Researcher: The target is DNA-directed RNA polymerase subunit Rpo11: MRIIENKENRVVFETEETQTLLNLLVDRLWNEKGIKKVAYGSKHPFLEKMQLLVEGKNIKKSIEKACDSIIKDCNELLKKI

The starting binder is an antibody Fv: VH: QVQLLESGGGLVQPGGSLRLSCAASGFTFSDYDMSWVRQAPGKGLEWVSGIDDDSDIIYYADSVKGRFTISRDNSKNTLYLQMNSLRAEDTAVYYCARAPFPDQGMQGLLYWGQGTLVTVSS VL: QSVLTQPPSASGTPGQRVTISCSGSSSNFINVRPSWYQQLPGTAPKLLIYKNNERPSGVPDRFSGSKSGTSASLAISGLQSEDEADYYCSANLFGVDGAVFGGGTKLTVL

Predicted structure:
């Protein structure tokens, strides 16, 4: 992922990540207090890379928590193997 | 009990201005995100604008951007919509609405006022 | 930009289960958490469902929300005559500032 906008209450990433990973991130970020909008997409499907938009307060902390939550779930899956 | 009371609607000519107010009571107004939603006569709902609890984050629908300004005064428990450069297509009932929980704006609108009618006509 | 599409009308008889769809125009809808509203004639809208499938206090569990792919559904089980109303979905979409509403579905109870 590459940051293409980084403001106090708005961050936009350009990404080649799968829709599966983006869906999981969006789901976890919506659960964070202070997050006002999370969405991904592109303005021109098939012509541009996907973008992930995050708007709100404390965005960096919320992303860290969302990623940590995903890692925790992966670790729980590993325990079952 | 939560109450939202809109006022300031009326008849105005194209190119004119109106300011809508929404008086809030029965909850801690400064904790909640607020929105304006409109409904043209016989038509569906259109989200117009939203503002977070401390006015840091503001959204506008493309149809009103540059013409409308949302604001709030938390000391008066009042939400505002300044509408400038009004057009016939702005004719609608305007609703004030509140988010369900603190810090969860844009995920639904739980409490609504009864609306105020704005008519833009020559 | 993406627009939320709802059927303009739906109908059922008392006691039946009815579903009302809401679909996006692109893959941007896949991870959307829609809200659903009921509007009785001459009244303000009422929130039925938020965060895709959660009910506010006081909304009966015969109202439920679900989502699959680019389509979301409001289901009404045990249909009652007082359920005759307009129903709207709403969501936050990429590329749209704030939220959008679907066009609405008029539900008739026969």
């Amino acid at each position: 992922m590459r940051i293409i906008e980084n403001k106090e209450n708005r961050v936009v990433f350009e990404t080649e990540e799968t829709q599966t990973l983006l869906n999981l991130l969006v789901d976890r970020l919506w659960n964070e207090k202070g997050i006002k909008k999370v969405a991904y997409g592109s303005k021109h499907p098939f012509l541009e890379k996907m973008q992930l938009l995050v708007e709100g307060k404390n965005i960096k902390k919320s992303i860290e928590k969302a990623c940590d939550s995903i890692i925790k779930d992966c670790n729980e899956l590993l325990k079952k193997i | 009990q939560v109450q939202l009371l809109e006022s300031g609607g009326g008849l105005v000519q194209p190119g004119g201005s109106l300011r809508l107010s929404c008086a809030a009571s029965g909850f801690t107004f400064s904790d909640y995100d607020m929105s304006w939603v409109r409904q043209a006569p016989g038509k569906g709902l259109e989200w117009v604008s939203g503002i977070d609890d401390d006015s840091d984050i503001i959204y506008y629908a493309d149809s009103v951007k540059g013409r409308f300004t949302i604001s709030r005064d938390n000391s008066k428990n009042t939400l505002y919509l300044q509408m400038n450069s009004l057009r016939a297509e702005d004719t609608a009932v305007y609703y004030c609405a509140r988010a369900p929980f603190p810090d969860q704006g844009m995920q639904g609108l739980l409490y609504w006022g009864q609306g105020t009618l704005v008519t833009v006509s020559s | 930009q993406s627009v939320l599409t709802q059927p303009p009308s739906a109908s059922g008889t008392p006691g039946q289960r009815v579903t009302i769809s809401c679909s996006g125009s692109s893959s941007n809808f896949i991870n959307v958490r829609p809200s659903w509203y009921q509007q009785l004639p001459g009244t303000a809208p009422k929130l039925l469902i938020y965060k895709n499938n959660e009910r506010p206090s006081g909304v009966p569990d015969r109202f439920s929300g679900s989502k699959s792919g680019t389509s979301a559904s409001l289901a009404i089980s045990g249909l009652q005559s007082e359920d005759e109303a307009d129903y709207y979905c709403s969501a936050n979409l990429f590329g749209v500032d704030g939220a959008v509403f679907g066009g609405g579905t008029k539900l008739t109870v026969l």

Where does it sit?

Modeller: Against the target's Trp30 helix, the strand from Lys36 to Gly41, and nearby loops carrying Lys33 and Lys57. Numbering is sequential along the target, heavy chain (HC) and light chain (LC). All structures and binding effects here are computed, not measured.

Researcher: Call the best design so far the reference. HC Asp103 rests against target Lys33, while LC Val32 has no steady contact. Do HC D103F and LC V32A tighten binding?

Modeller: Yes, predicted binding is tighter, and this mutant becomes the reference. Phe103 still meets Lys33 and adds a backbone hydrogen bond with target Gly34. HC Gln104 engages target Asn31, and HC Asp53 pairs with target Lys36. Ala32 makes no steady contact here. The HC loop may sit better, though neither edit is isolated.

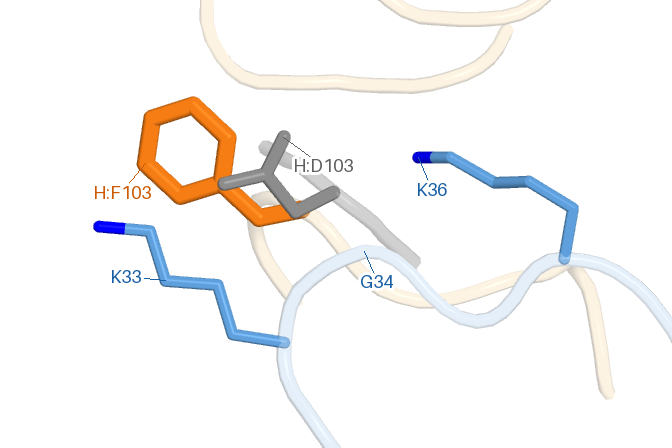
HC D103F beside target Lys33, Gly34 and Lys36, with the old side chain gray, the new one orange and target residues blue. These views use one predicted model apiece and draw its polar contacts as dashes; the text goes by what most predictions agree on, which may be fewer bonds.

Researcher: HC Asp52 touches target Lys36 and salt-bridges Lys57; LC Lys51 hydrogen-bonds to target Asn31. Is the mutant with HC D52T and LC K51H stronger or weaker?

Modeller: Neither; it is predicted to be about on par, so the reference stays. Thr52 keeps the Lys36 contact, but it and HC Asp53 lack bridges to Lys57, and His51 only grazes Asn31. Those lost interactions seem dispensable here.

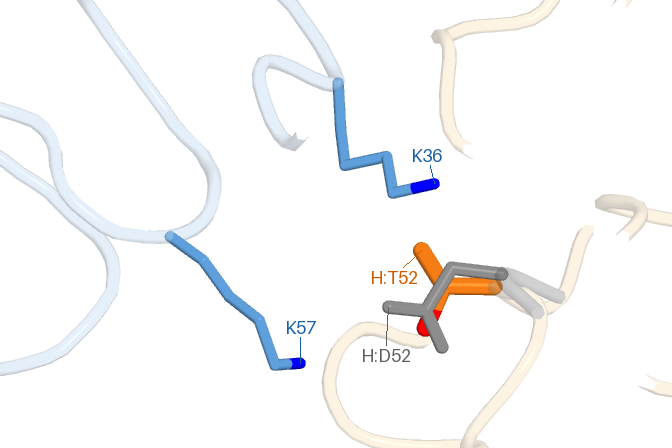
HC D52T with target Lys36 and Lys57.

Researcher: HC Asp53 bridges target Lys36 and Lys57, and HC Phe103 meets Lys33 and Gly34. Do HC D53E and F103L give the target a stronger partner?

Modeller: No, an equivalent one in the predictions, leaving the reference unchanged. Glu53 preserves the salt bridges, and Leu103 the packing and backbone bond. Retaining the charge at 53 and a hydrophobic side chain at 103 probably explains this.

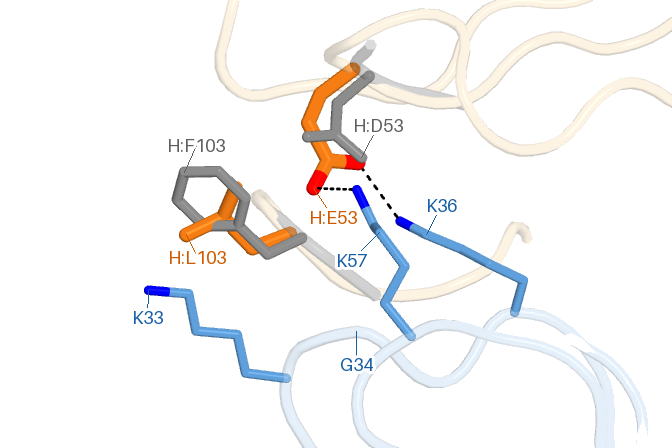
HC F103L and D53E among target Lys33, Gly34, Lys36 and Lys57.

Researcher: HC Gln107 lies on target Trp30, and LC Ile30 brushes Gln19 and Tyr40. Is binding tighter with HC Q107F and LC I30H?

Modeller: No, predicted binding is weaker. Phe107 sits on Trp30 and His30 on Tyr40, but LC Asn92 loses its Trp30 contact. The added rings may disturb the neighbouring fit.

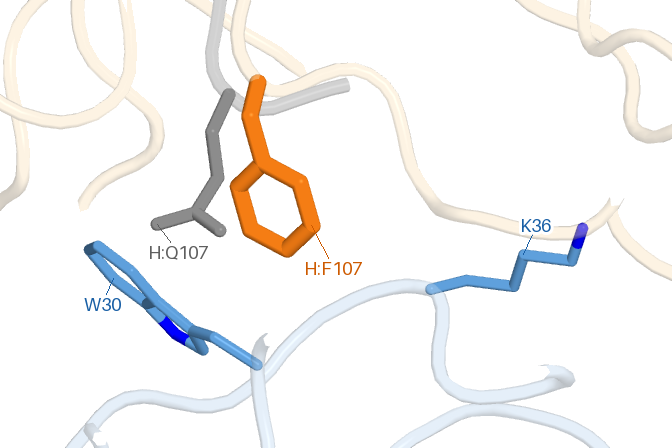
HC Q107F near target Trp30 and Lys36.

Researcher: HC Tyr59 packs against and hydrogen-bonds to target Glu55. Are HC Y59R and F103H, the latter at the Lys33 contact, stronger or weaker together?

Modeller: About level, as modelled, so the reference holds. Arg59 bridges Glu55 but approaches the like charge of target Lys37, which may cancel the benefit. His103 loses the Lys33 packing yet keeps the Gly34 backbone bond, perhaps the more important feature.

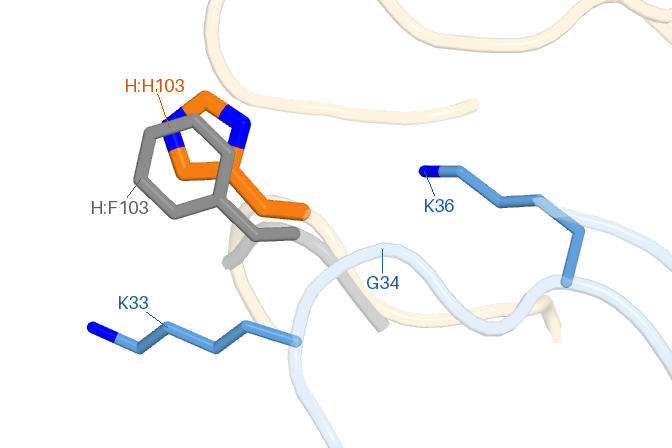
HC F103H with target Lys33, Gly34 and Lys36.

Researcher: HC Asp33 bridges target Lys36, and HC Asp53 bridges Lys36 and Lys57. Do HC D33T and D53A make a stronger partner?

Modeller: No, a weaker one is predicted. Thr33 hardly reaches Lys36, and Ala53 has no steady contact. Removing negative charge beside these lysines is the likely cost.

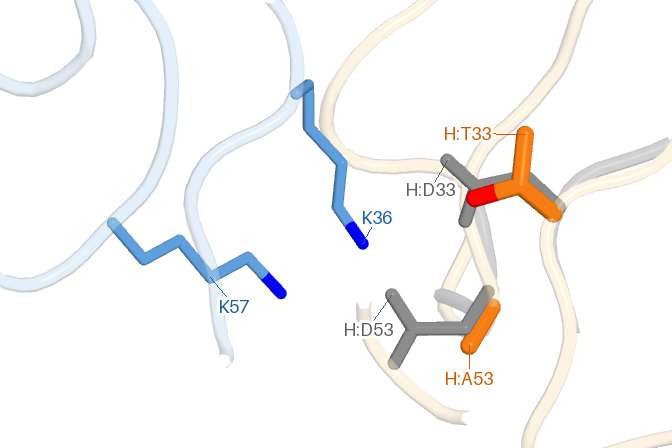
HC D33T and D53A facing target Lys36 and Lys57.

Researcher: In the reference, LC Arg33 salt-bridges target Asp27, while LC Gly95 has no steady contact. Does the mutant with LC R33G and G95L bind more tightly?

Modeller: Yes, it is predicted to, and it becomes the reference. Gly33 gives up the bridge, while Leu95 packs against target Lys43. LC Ser27 gains target Pro45, LC Phe29 gains Tyr40, and HC Tyr59 gains Lys37. Broader packing plausibly outweighs the lost charge pair, though the edits cannot be credited separately.

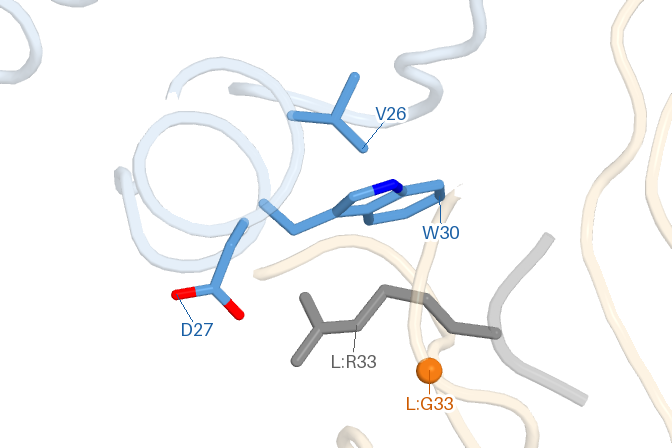
LC R33G beside target Val26, Asp27 and Trp30.

Researcher: HC Asp53 still bridges target Lys36 and Lys57, and LC Lys51 bonds to target Asn31. Stronger or weaker with HC D53W and LC K51S?

Modeller: Weaker, by prediction. Ser51 keeps the hydrogen bond, while Trp53 lies against Lys57 without pairing its charge. That points tentatively to the missing acid.

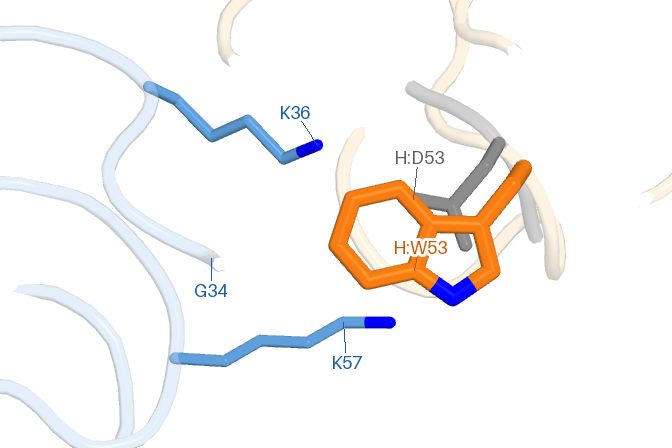
HC D53W with target Gly34, Lys36 and Lys57.

Researcher: LC Asn31 packs against target Tyr40 and hydrogen-bonds to its backbone; LC Val96 bonds through its backbone to target Lys37. Do LC N31E and V96M give a stronger partner?

Modeller: No, the modelled partner is weaker. Met96 retains the backbone bond, but Glu31 leaves Tyr40 and only skims target Val26, Trp30 and Val38. A longer, charged side chain probably suits this largely hydrophobic patch poorly.

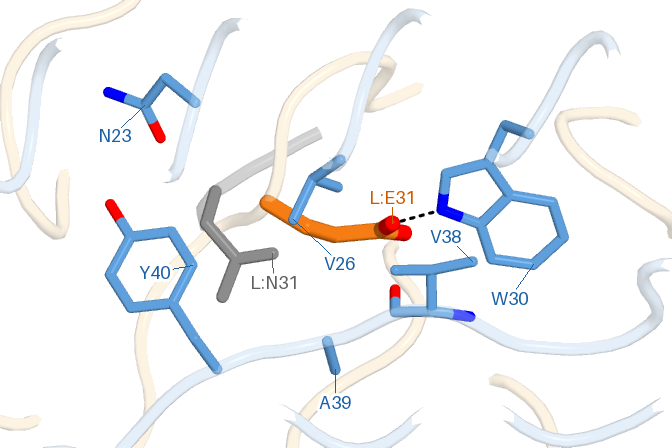
LC N31E near target Val26, Trp30, Val38 and Tyr40.

Researcher: HC Gln107 contacts target Trp30, and LC Leu95 contacts Lys43. Do HC Q107H and LC L95S tighten binding?

Modeller: No, computed binding weakens. His107 stays on Trp30 and adds a hydrogen bond to its backbone, but Ser95 loses Lys43, and LC Asn92 loses Trp30. The new bond apparently cannot repay the lost packing.

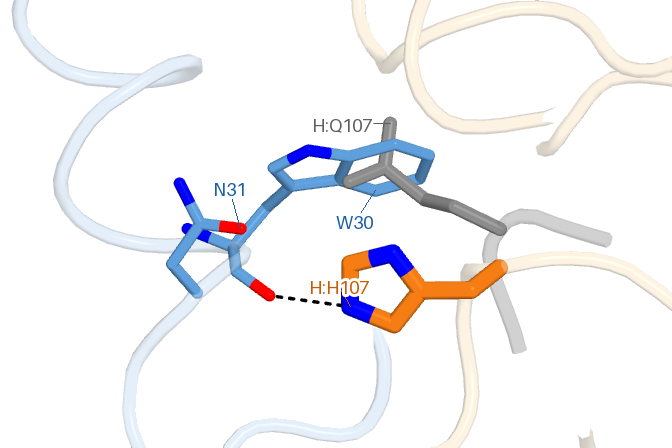
HC Q107H beside target Trp30 and Asn31.

Researcher: HC Gly105 shares a backbone hydrogen bond with target Ile35. Is HC G105S stronger or weaker when combined with HC D53K, at the acid bridging Lys36 and Lys57?

Modeller: Weaker, the predictions say. Ser105 loses the backbone bond, and Lys53 has no steady contact. Glycine may permit a close approach that serine hinders, and a positive charge is probably unwelcome beside the target's lysines.

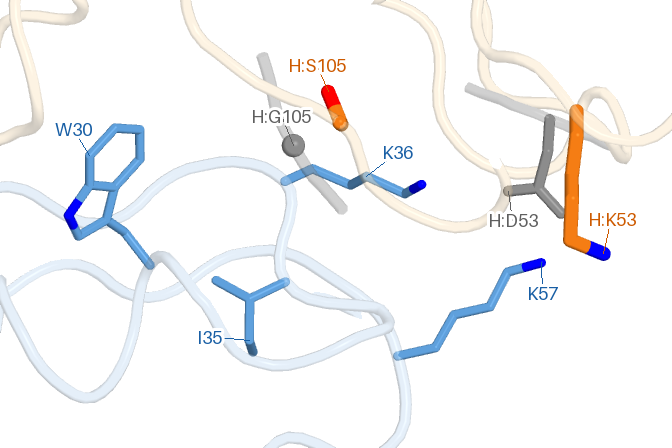
HC G105S and D53K with target Trp30, Ile35, Lys36 and Lys57.

Researcher: HC Gln104 packs against target Asn31 and bonds to its backbone, while LC Ser26 grazes target Pro45. Do HC Q104G and LC S26Y make a stronger partner?

Modeller: No, a weaker one is expected. Gly104 forms a backbone bond to target Lys36 instead, and Tyr26 covers Pro45 and Phe46, displacing the LC Ser27 contact. Losing the hold on Asn31 may outweigh these gains.

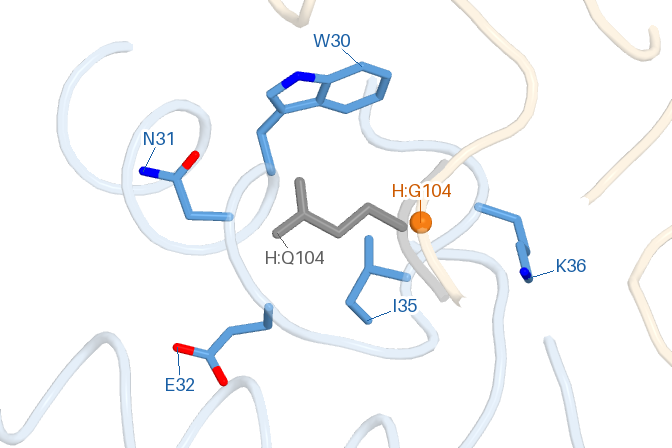
HC Q104G near target Trp30, Asn31, Ile35 and Lys36.

Researcher: HC Tyr59 now touches target Lys37 as well as Glu55, and HC Asp53 bridges Lys36 and Lys57. Is binding tighter with HC D53T and Y59G?

Modeller: No, it is predicted to be far weaker. Neither new residue holds a steady contact. Losing salt bridges, ring packing and the Glu55 hydrogen bond together probably undermines this side of the interface.

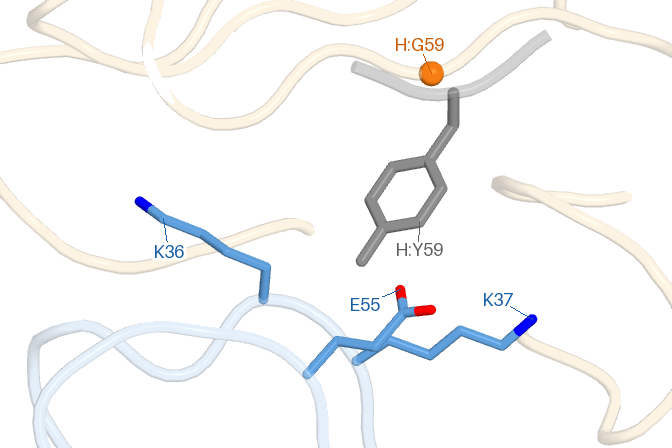
HC Y59G opposite target Lys36, Lys37 and Glu55.

Researcher: HC Asp52 meets target Lys36 and bridges Lys57, and LC Asn92 rests on Trp30. Stronger or weaker with HC D52Q and LC N92V?

Modeller: Predicted weaker. Val92 touches Trp30 and target Lys37, while Gln52 keeps only Lys36, and HC Asp53 loses Lys57. The threonine mutant lost the same bridges without penalty, so glutamine's length or the LC edit may be responsible.

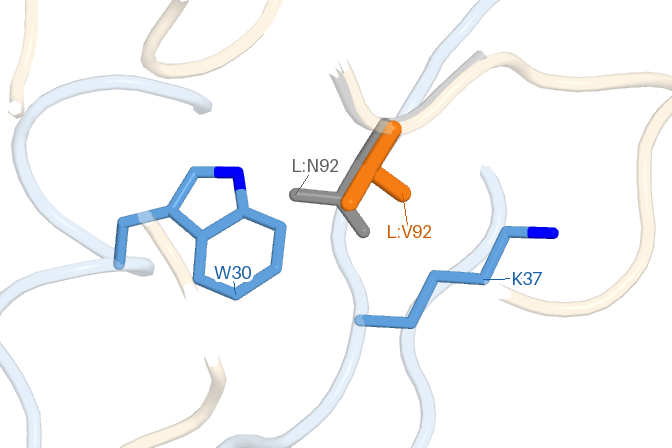
LC N92V with target Trp30 and Lys37.

Researcher: LC Leu93 bonds through its backbone to target Lys37. Does LC L93W give a stronger partner alongside HC D52E, at that same Lys36 and Lys57 contact?

Modeller: No, a far weaker one in the predictions. Both new residues retain the old contacts, although HC Asp53 loses Lys57 and HC Gln104 loses its packing against target Asn31. The contacts do not explain so large a drop; crowding is a possibility.

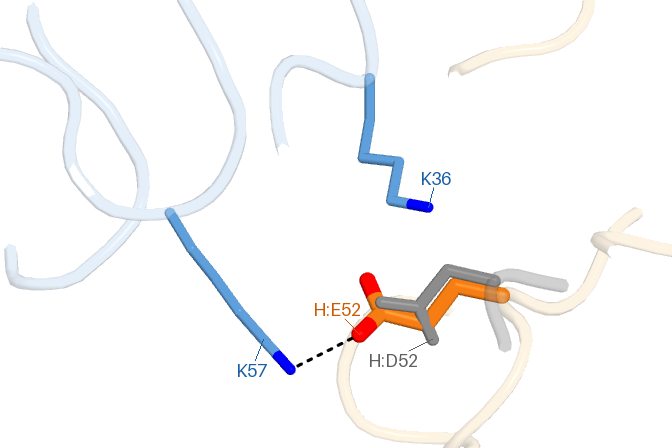
HC D52E beside target Lys36 and Lys57.

Researcher: Which design is best overall?

Modeller: The one carrying HC D103F with LC V32A, R33G and G95L. It is predicted to bind far better than the start, with a confidently modelled interface.

Its sequence is: VH: QVQLLESGGGLVQPGGSLRLSCAASGFTFSDYDMSWVRQAPGKGLEWVSGIDDDSDIIYYADSVKGRFTISRDNSKNTLYLQMNSLRAEDTAVYYCARAPFPFQGMQGLLYWGQGTLVTVSS VL: QSVLTQPPSASGTPGQRVTISCSGSSSNFINAGPSWYQQLPGTAPKLLIYKNNERPSGVPDRFSGSKSGTSASLAISGLQSEDEADYYCSANLFLVDGAVFGGGTKLTVL

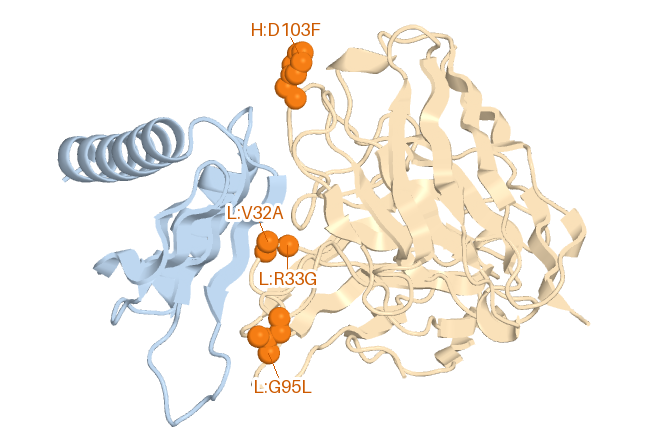
The final complex, with the target pale blue, the binder pale orange and side chains differing from the start as orange spheres.

Researcher: What does this target want from a binder?

Modeller: Since the edits come in pairs, preferences at single positions are inferences. The predictions favor acids facing target Lys36 and Lys57: Asp at HC 33, Asp or Glu at HC 53, and a short residue, Asp or Thr, at HC 52. HC 59 suits a side chain that reaches target Glu55, such as Tyr or Arg.

They also favor backbone bonds to target Gly34 and Ile35, with Phe, Leu or His at HC 103 and Gly at HC 105. Gln at HC 104 and 107 serves target Asn31 and Trp30.

On the LC, the favored design has Asn31 and Phe29 against target Tyr40, Asn92 on Trp30, Leu95 on Lys43, and small residues at 32 and 33. LC Leu93 and Val96 hold target Lys37 through their backbones, while LC Phe94, never varied, covers target Ala39 to Ser42.

The predictions argue against removing the acid at HC 53, lengthening HC 52, charging LC 31, adding rings at HC 107 or LC 93, and shrinking HC 59, HC 104 or LC 95.